# Mutations in a nanobody designed against glutaredoxin

The target was a glutaredoxin from Gammaproteobacteria: MFDSWFNSPKTSVTEVTRTPEEQARVDAATATLALYQYDSCMFCARVRRAIAALKLDIEIRDVMMNRDHYRDLMTFGGSTTVPCLRIGKDDDPARSEWMYESADIVAYLERRFGAGATG

The starting nanobody, numbered sequentially along its chain, was: QVKLEESGGGSVQTGGSLRLTCAASGRTSRIYAMGWFRQAPGKEREFVSGIEWFVGITGYADSVKGRFTISRDNAKNTVDLQMNSLKPEDTAIYYCAARSHLRIETRAEDYAYWGQGTQVTVSS

Predicted structure:
Amino acid sequence: MFDSWFNSPKTSVTEVTRTPEEQARVDAATATLALYQYDSCMFCARVRRAIAALKLDIEIRDVMMNRDHYRDLMTFGGSTTVPCLRIGKDDDPARSEWMYESADIVAYLERRFGAGATG
Amino acid sequence: QVKLEESGGGSVQTGGSLRLTCAASGRTSRIYAMGWFRQAPGKEREFVSGIEWFVGITGYADSVKGRFTISRDNAKNTVDLQMNSLKPEDTAIYYCAARSHLRIETRAEDYAYWGQGTQVTVSS
Repeated sequence: MFDSWFNSPKTSVTEVTRTPEEQARVDAATATLALYQYDSCMFCARVRRAIAALKLDIEIRDVMMNRDHYRDLMTFGGSTTVPCLRIGKDDDPARSEWMYESADIVAYLERRFGAGATG
Repeated sequence: QVKLEESGGGSVQTGGSLRLTCAASGRTSRIYAMGWFRQAPGKEREFVSGIEWFVGITGYADSVKGRFTISRDNAKNTVDLQMNSLKPEDTAIYYCAARSHLRIETRAEDYAYWGQGTQVTVSS
């Protein structure tokens, strides 16, 4: 007899288990992150899979159907290339960091929130 | 800018079935997870079920597992809740909710968009 196993798709990132207190700290840290992407983008899907495997609560901002998100990416990020992770201290796009390249974004998320990280 | 409309509510006897539908319109590109909440008179709004947009990962409250099934149609921007083996304690106003995050959440405050609700009444 098996406890509830949720069959999530395998990813290249390490899956994590956290106490509720640890998860609350992680969720507070991700509250100012946002992923700029579009749904059919293969490199964006790589980042989305990492977000799921790391159990992160990150806002998704579609740039194909939302002109405000596209404009902010170009204006504040400096490039319309996706995926792009906005890393903000207080949700101000002018003072945010904008991280491009799916491999770099995945490495950042894994380092900050992966197994053994403090969040 | 995101509009959610519930339908399919009504009255049914214990053991019966109902199917709720939530139709999303407006800026639906802002929706990446959807869920159903319910509120009985004198009680707090509680999570019933949720579904993630891309892979379709689902979640259920323990009280409805095995009886309720959530499904989605991304082309129509709808989410359905098939409710089987209904009990009087399932009587509530059912609300559709949505958020711009991938992960399903069970707290109502994590959802940004809400429908007006549809009444489900299960009589003995």

All structures and effects on binding described here were predicted computationally, not measured.

## Phenylalanine in place of Arg103

This CDR3 mutation made for a far worse predicted binder. The arginine had formed a salt bridge with the target's Asp27, hydrogen-bonded to its Lys55 backbone and rested against its Asp57. Phenylalanine offers neither charge nor hydrogen bonds, and the mutant could not be placed reliably.

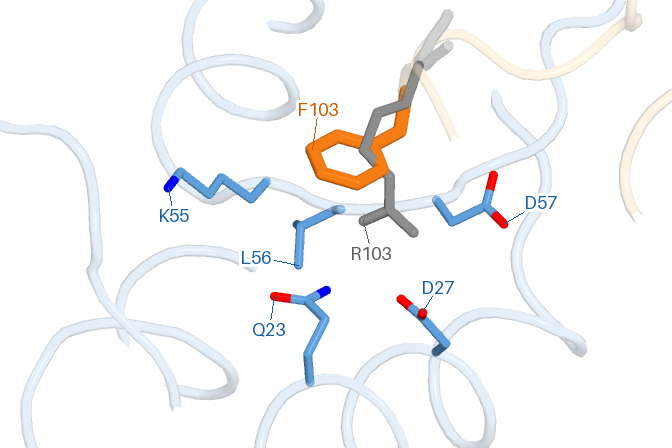
Phenylalanine (orange) in place of Arg103 (gray), with target residues (blue) including Asp27, Lys55 and Asp57. In every panel, a dashed line is a polar contact in that particular model; the text goes by what most predictions agree on, which may be fewer bonds.

## Phenylalanine in place of Leu102

This mutant was computed to bind much less strongly than the working design, still the starting sequence. Leu102, in CDR3, had lain against the target's Arg48 and Ile60. No dependable complex emerged, perhaps because a rigid ring fitted that space poorly.

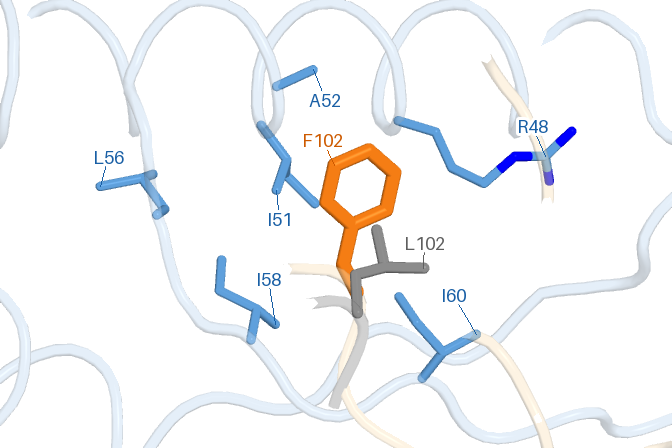
Phenylalanine in place of Leu102, with the target's Arg48, Ile51 and Ile60.

## Arginine in place of Leu102

With arginine here, predicted binding deteriorated sharply. The mutant's position was uncertain, but a positive charge would plausibly be unwelcome beside the target's Arg48 and hydrophobic Ile60.

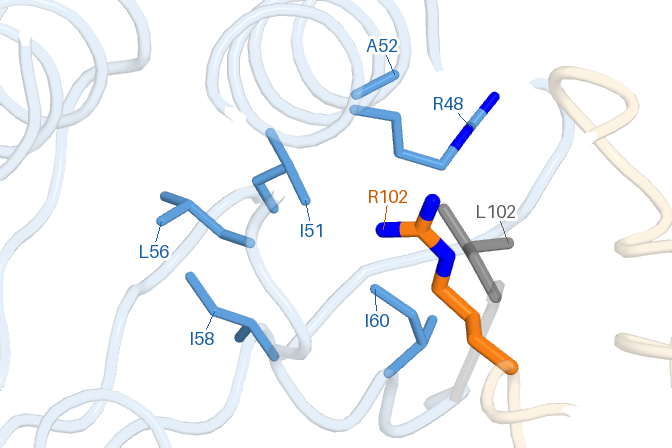
Arginine in place of Leu102, with the target's Arg48, Ile51 and Ile60.

## Isoleucine in place of Arg30, leucine of Phe54, phenylalanine of Val55 and proline of Leu102

In the model, this mutant seemed to bind far less strongly than the working design. Arg30, in CDR1, had touched the target's Asn66, paired with Asp68 and hydrogen-bonded to His69. Phe54, in CDR2, had leaned on the target's Asp39 and Arg48, whereas the binder's Val55 had no lasting contact. Proline could also have distorted CDR3, but with no clear complex, no single cause stood out.

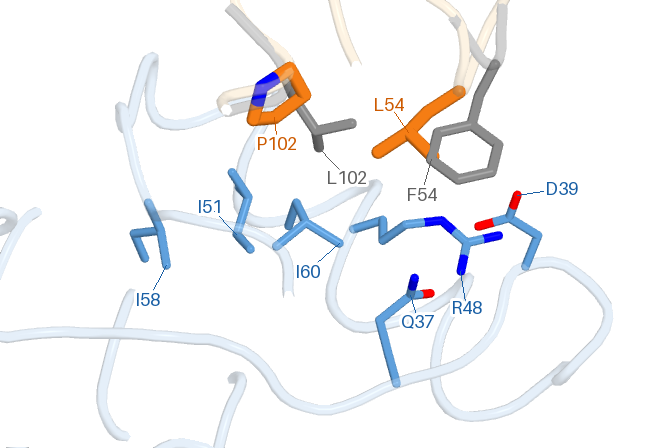
Proline in place of Leu102 and leucine of Phe54, with the target's Asp39, Arg48 and Ile60.

## Serine in place of Arg30, threonine of Ala33, glycine of His101 and leucine of Arg103

This mutant was predicted to bind much worse. The binder's Ala33 had no regular partner, but His101 had hydrogen-bonded to the target's Asp57 and lain along residues 57 to 59. Losing that side chain and two salt-bridging arginines may explain why no convincing arrangement appeared.

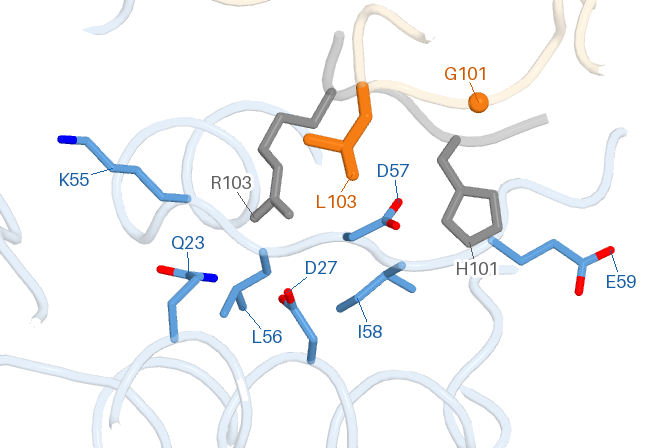
Leucine in place of Arg103 and glycine of His101, with the target's Asp27, Asp57 and Glu59.

## Serine in place of Arg27, histidine of Phe54, glutamine of His101 and histidine of Arg103

Together these made for a far poorer computed binder, with no reliable placement. The binder's Arg27 had hydrogen-bonded to the target's Asn66, so contacts in all three CDRs were altered at once. Histidine, short and mostly neutral, was unlikely to preserve the salt bridge at position 103.

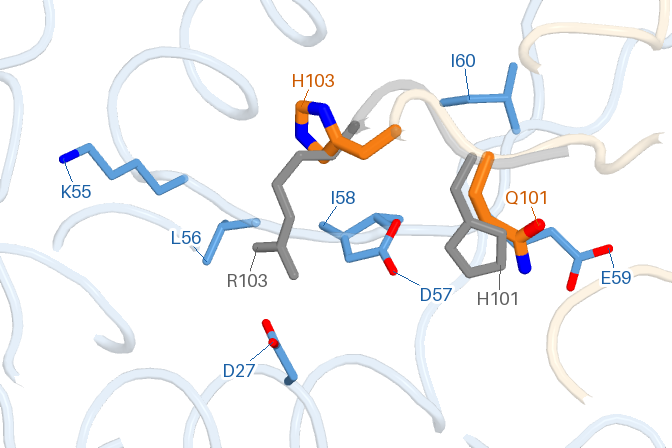
Histidine in place of Arg103 and glutamine of His101, with the target's Asp27, Asp57 and Glu59.

## Lysine in place of Ser100

This CDR3 mutant was predicted to bind less strongly than the working design. Lysine kept the serine's main-chain hydrogen bond to the target's Ile60 and added packing and a salt bridge with Glu59 on the same strand. However, the nanobody shifted, breaking the hydrogen bond from its Ser29 to the target's Asn66 and the salt bridge from its Arg30 to Asp68. These losses apparently outweighed the local gain.

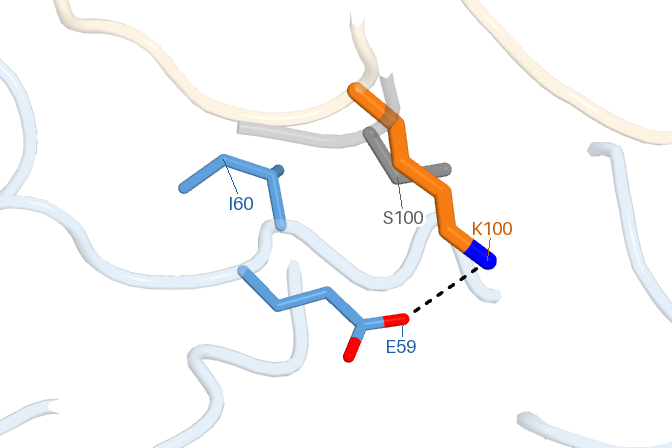
Lysine in place of Ser100, with the target's Glu59 and Ile60.

## Asparagine in place of Glu52, aspartate of Val55, phenylalanine of Arg103 and asparagine of Glu105

For this mutant, predicted binding improved, and it became the working design. The binder's positions 52 and 55, in CDR2, made no persistent contact before or after. Phe103 exchanged the arginine's polar contacts for packing against the target's Trp5 and the helical Ile51 and Ala52, a hydrophobic surface suited to a ring. Glu105 had sat near the target's like-charged Asp27 and Asp57, whereas Asn105 only grazed Asp57. As the nanobody moved, its His101 lost the hydrogen bond to Asp57, and its Asp110 approached that same acid.

Phenylalanine at 103 had fared badly alone, so its effect depended on the accompanying mutations. Possibly Arg103 had offset the repulsion of Glu105 and became dispensable once that charge was gone, though no mutant tested this separately.

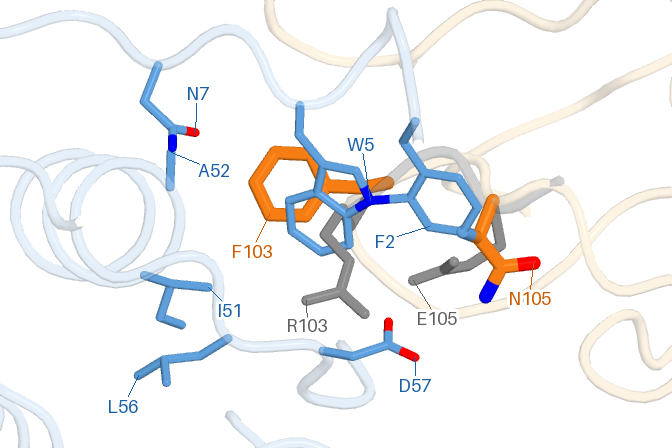
Phenylalanine in place of Arg103 and asparagine of Glu105, with the target's Trp5, Ile51, Ala52 and Asp57.

## Glutamine in place of Ile104

This CDR3 mutant seemed, by prediction, to bind far less strongly than the new working design. Ile104 had only brushed the target's Ser4 and Trp5, too little to explain why no trustworthy complex formed with glutamine.

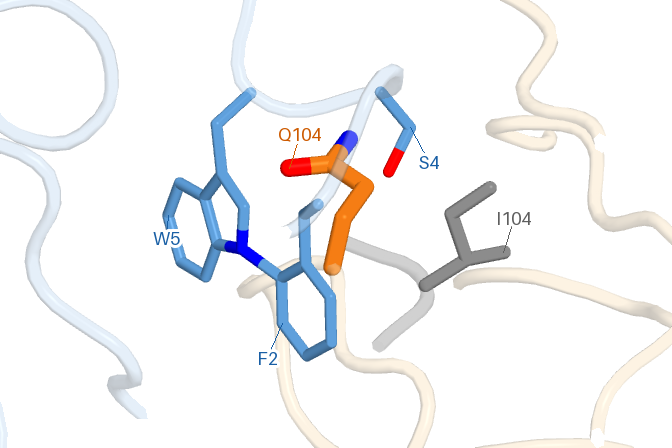
Glutamine in place of Ile104, laid onto the earlier design's pose, with the target's Phe2, Ser4 and Trp5.

## Alanine in place of Ile57

This CDR2 mutant was computed to bind much worse. The binder's Ile57 had packed against the target's Phe6, a contact the smaller alanine did not keep. The nanobody shifted, its Arg30 losing packing on Asn66 and the hydrogen bond to His69, and its Phe54 leaving Asp39. The isoleucine may therefore have helped to orient the whole binder.

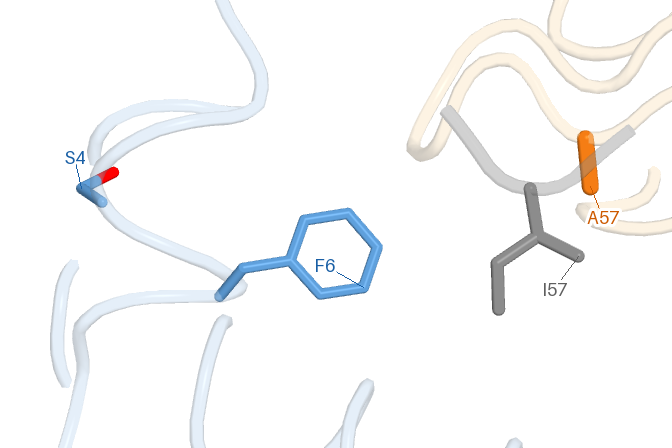
Alanine in place of Ile57, with the target's Ser4 and Phe6.

## Glycine in place of Ser29, lysine of Tyr32, threonine of Ser100 and isoleucine of Leu102

These made for a far weaker predicted binder that could not be positioned with confidence. In CDR1, Ser29 had touched the target's Met65 and hydrogen-bonded to Asn66, while Tyr32 had hydrogen-bonded to Gln37 and Asp39 and packed against Ile60. Glycine has no hydroxyl and lysine no ring. The two CDR3 mutations also added branching near the backbone where the loop met Ile60, so the cause remained unresolved.

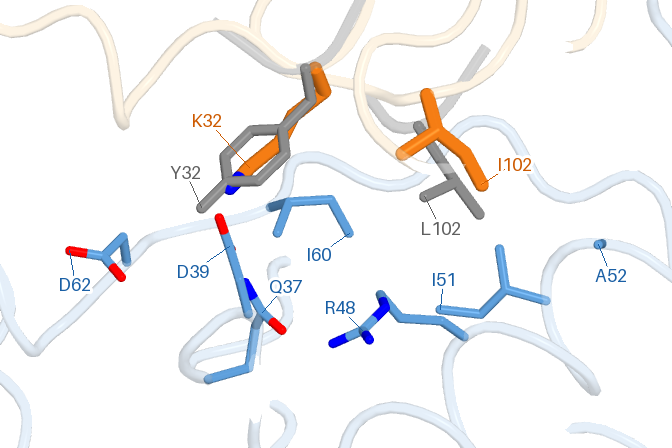
Lysine in place of Tyr32 and isoleucine of Leu102, laid onto the earlier design's pose, with the target's Gln37, Asp39 and Ile60.

## Valine in place of Thr106

This CDR3 mutant was modelled as binding much less strongly than the working design. The nanobody shifted, but neither side chain held a steady contact with the target, so the contacts left the result unexplained.

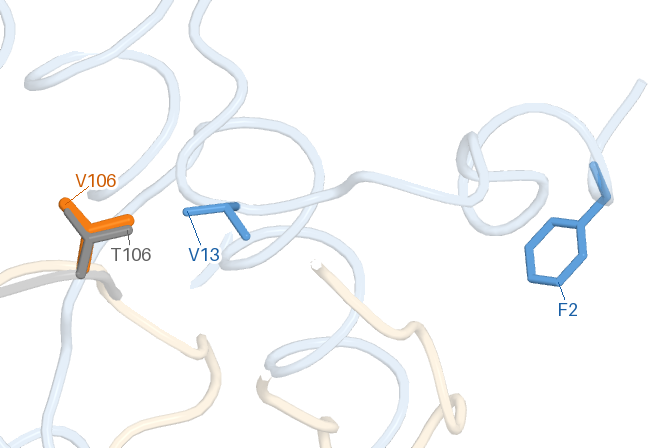
Valine in place of Thr106, with the target's Phe2 and Val13.

## Lysine in place of Asp110

With this CDR3 mutation, computed binding improved, and the mutant became the working design. Asp110 had lain near the target's Asp57, while lysine made no lasting contact. The gain thus probably came from relieving repulsion, without any new salt bridge.

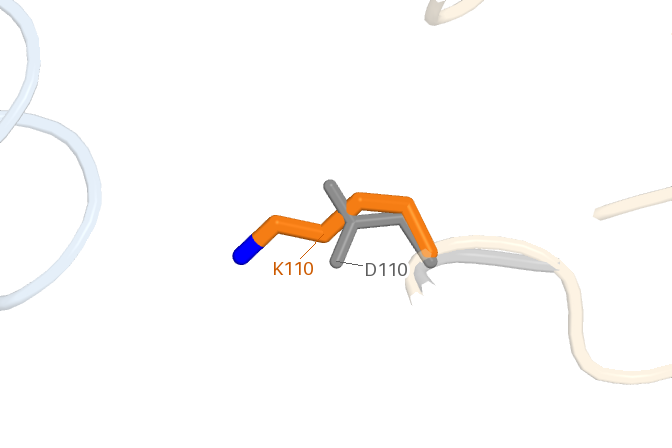
Lysine in place of Asp110, with no target residue close enough to be drawn.

## Tryptophan in place of Tyr32, histidine of Phe54, histidine of Ser100 and isoleucine of Leu102

This mutant appeared in the prediction to bind far less strongly than the working design. All four original residues had touched the target, three of them at Ile60. Tryptophan lacks the hydroxyl suited to the target's Gln37 and Asp39, and the larger side chains may have crowded the strand, but no credible complex was available to confirm this.

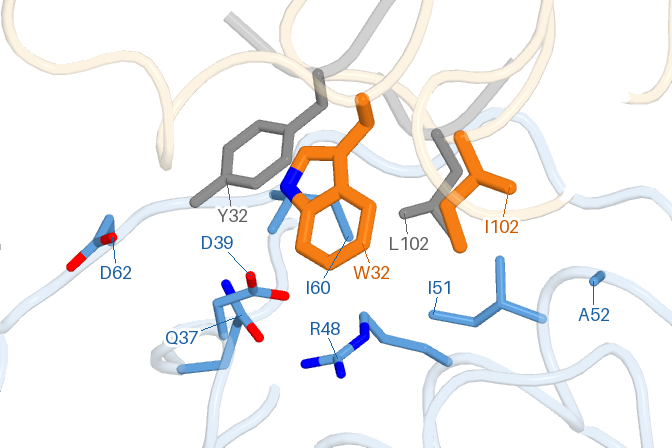
Tryptophan in place of Tyr32 and isoleucine of Leu102, with the target's Gln37, Asp39 and Ile60.

## Tryptophan in place of Phe103

This mutant was predicted to bind worse. Phenylalanine had rested on the target's Ile51 and Ala52. Tryptophan kept Ala52 but traded Ile51 for Lys55 as the nanobody shifted, suggesting that the larger ring fitted the hydrophobic patch less well.

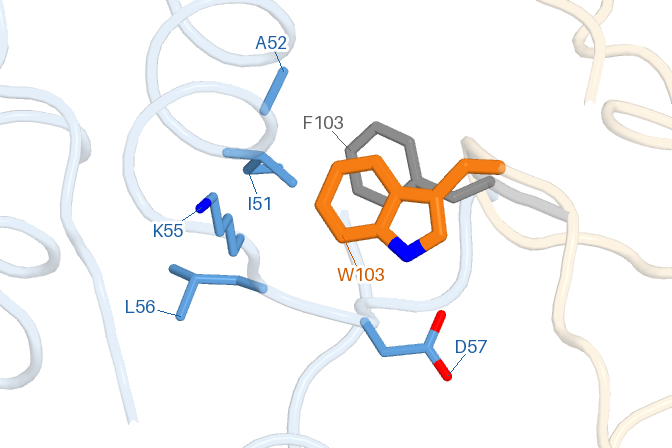
Tryptophan in place of Phe103, with the target's Ile51, Ala52 and Lys55.

## The final design and what the target favored

The best design carried asparagine in place of Glu52, aspartate of Val55, phenylalanine of Arg103, asparagine of Glu105 and lysine of Asp110. It was predicted to bind far better than the starting nanobody, with a confidently modelled interface.

Its sequence was: QVKLEESGGGSVQTGGSLRLTCAASGRTSRIYAMGWFRQAPGKEREFVSGINWFDGITGYADSVKGRFTISRDNAKNTVDLQMNSLKPEDTAIYYCAARSHLFINTRAEKYAYWGQGTQVTVSS

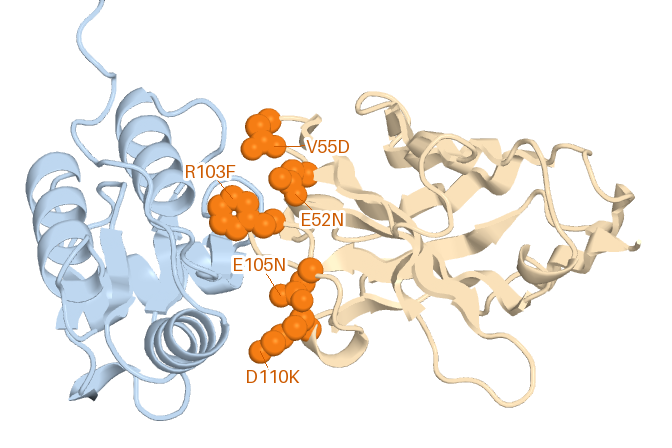
The final complex, with the target pale blue, the binder pale orange and side chains that differ from the start as orange spheres.

The predictions favored a CDR3 lying along the target's residues 57 to 60, with Arg99 paired to Asp57, His101 packed alongside and a small Ser100 bonded through its backbone to Ile60. Hydrophobic side chains of moderate size suited the neighboring helix: Leu102 against the target's Arg48, Ile51 and Ile60, and Phe103 against Ile51 and Ala52, the latter favored only with its accompanying mutations.

CDR1 supplied polar contacts, with Ser29 and Arg30 at the target's Asn66, Arg30 also at Asp68 and His69, and Tyr32 at Gln37 and Asp39. In CDR2, the favored design kept the ring of Phe54 against the target's Asp39 and Arg48, along with the hydrophobic bulk of Ile57.

The predictions argued against acidic side chains near the target's Asp57, larger residues at the binder's positions 100 and 102, tryptophan at 103, and replacing Ile104 or Thr106 merely because they made little contact.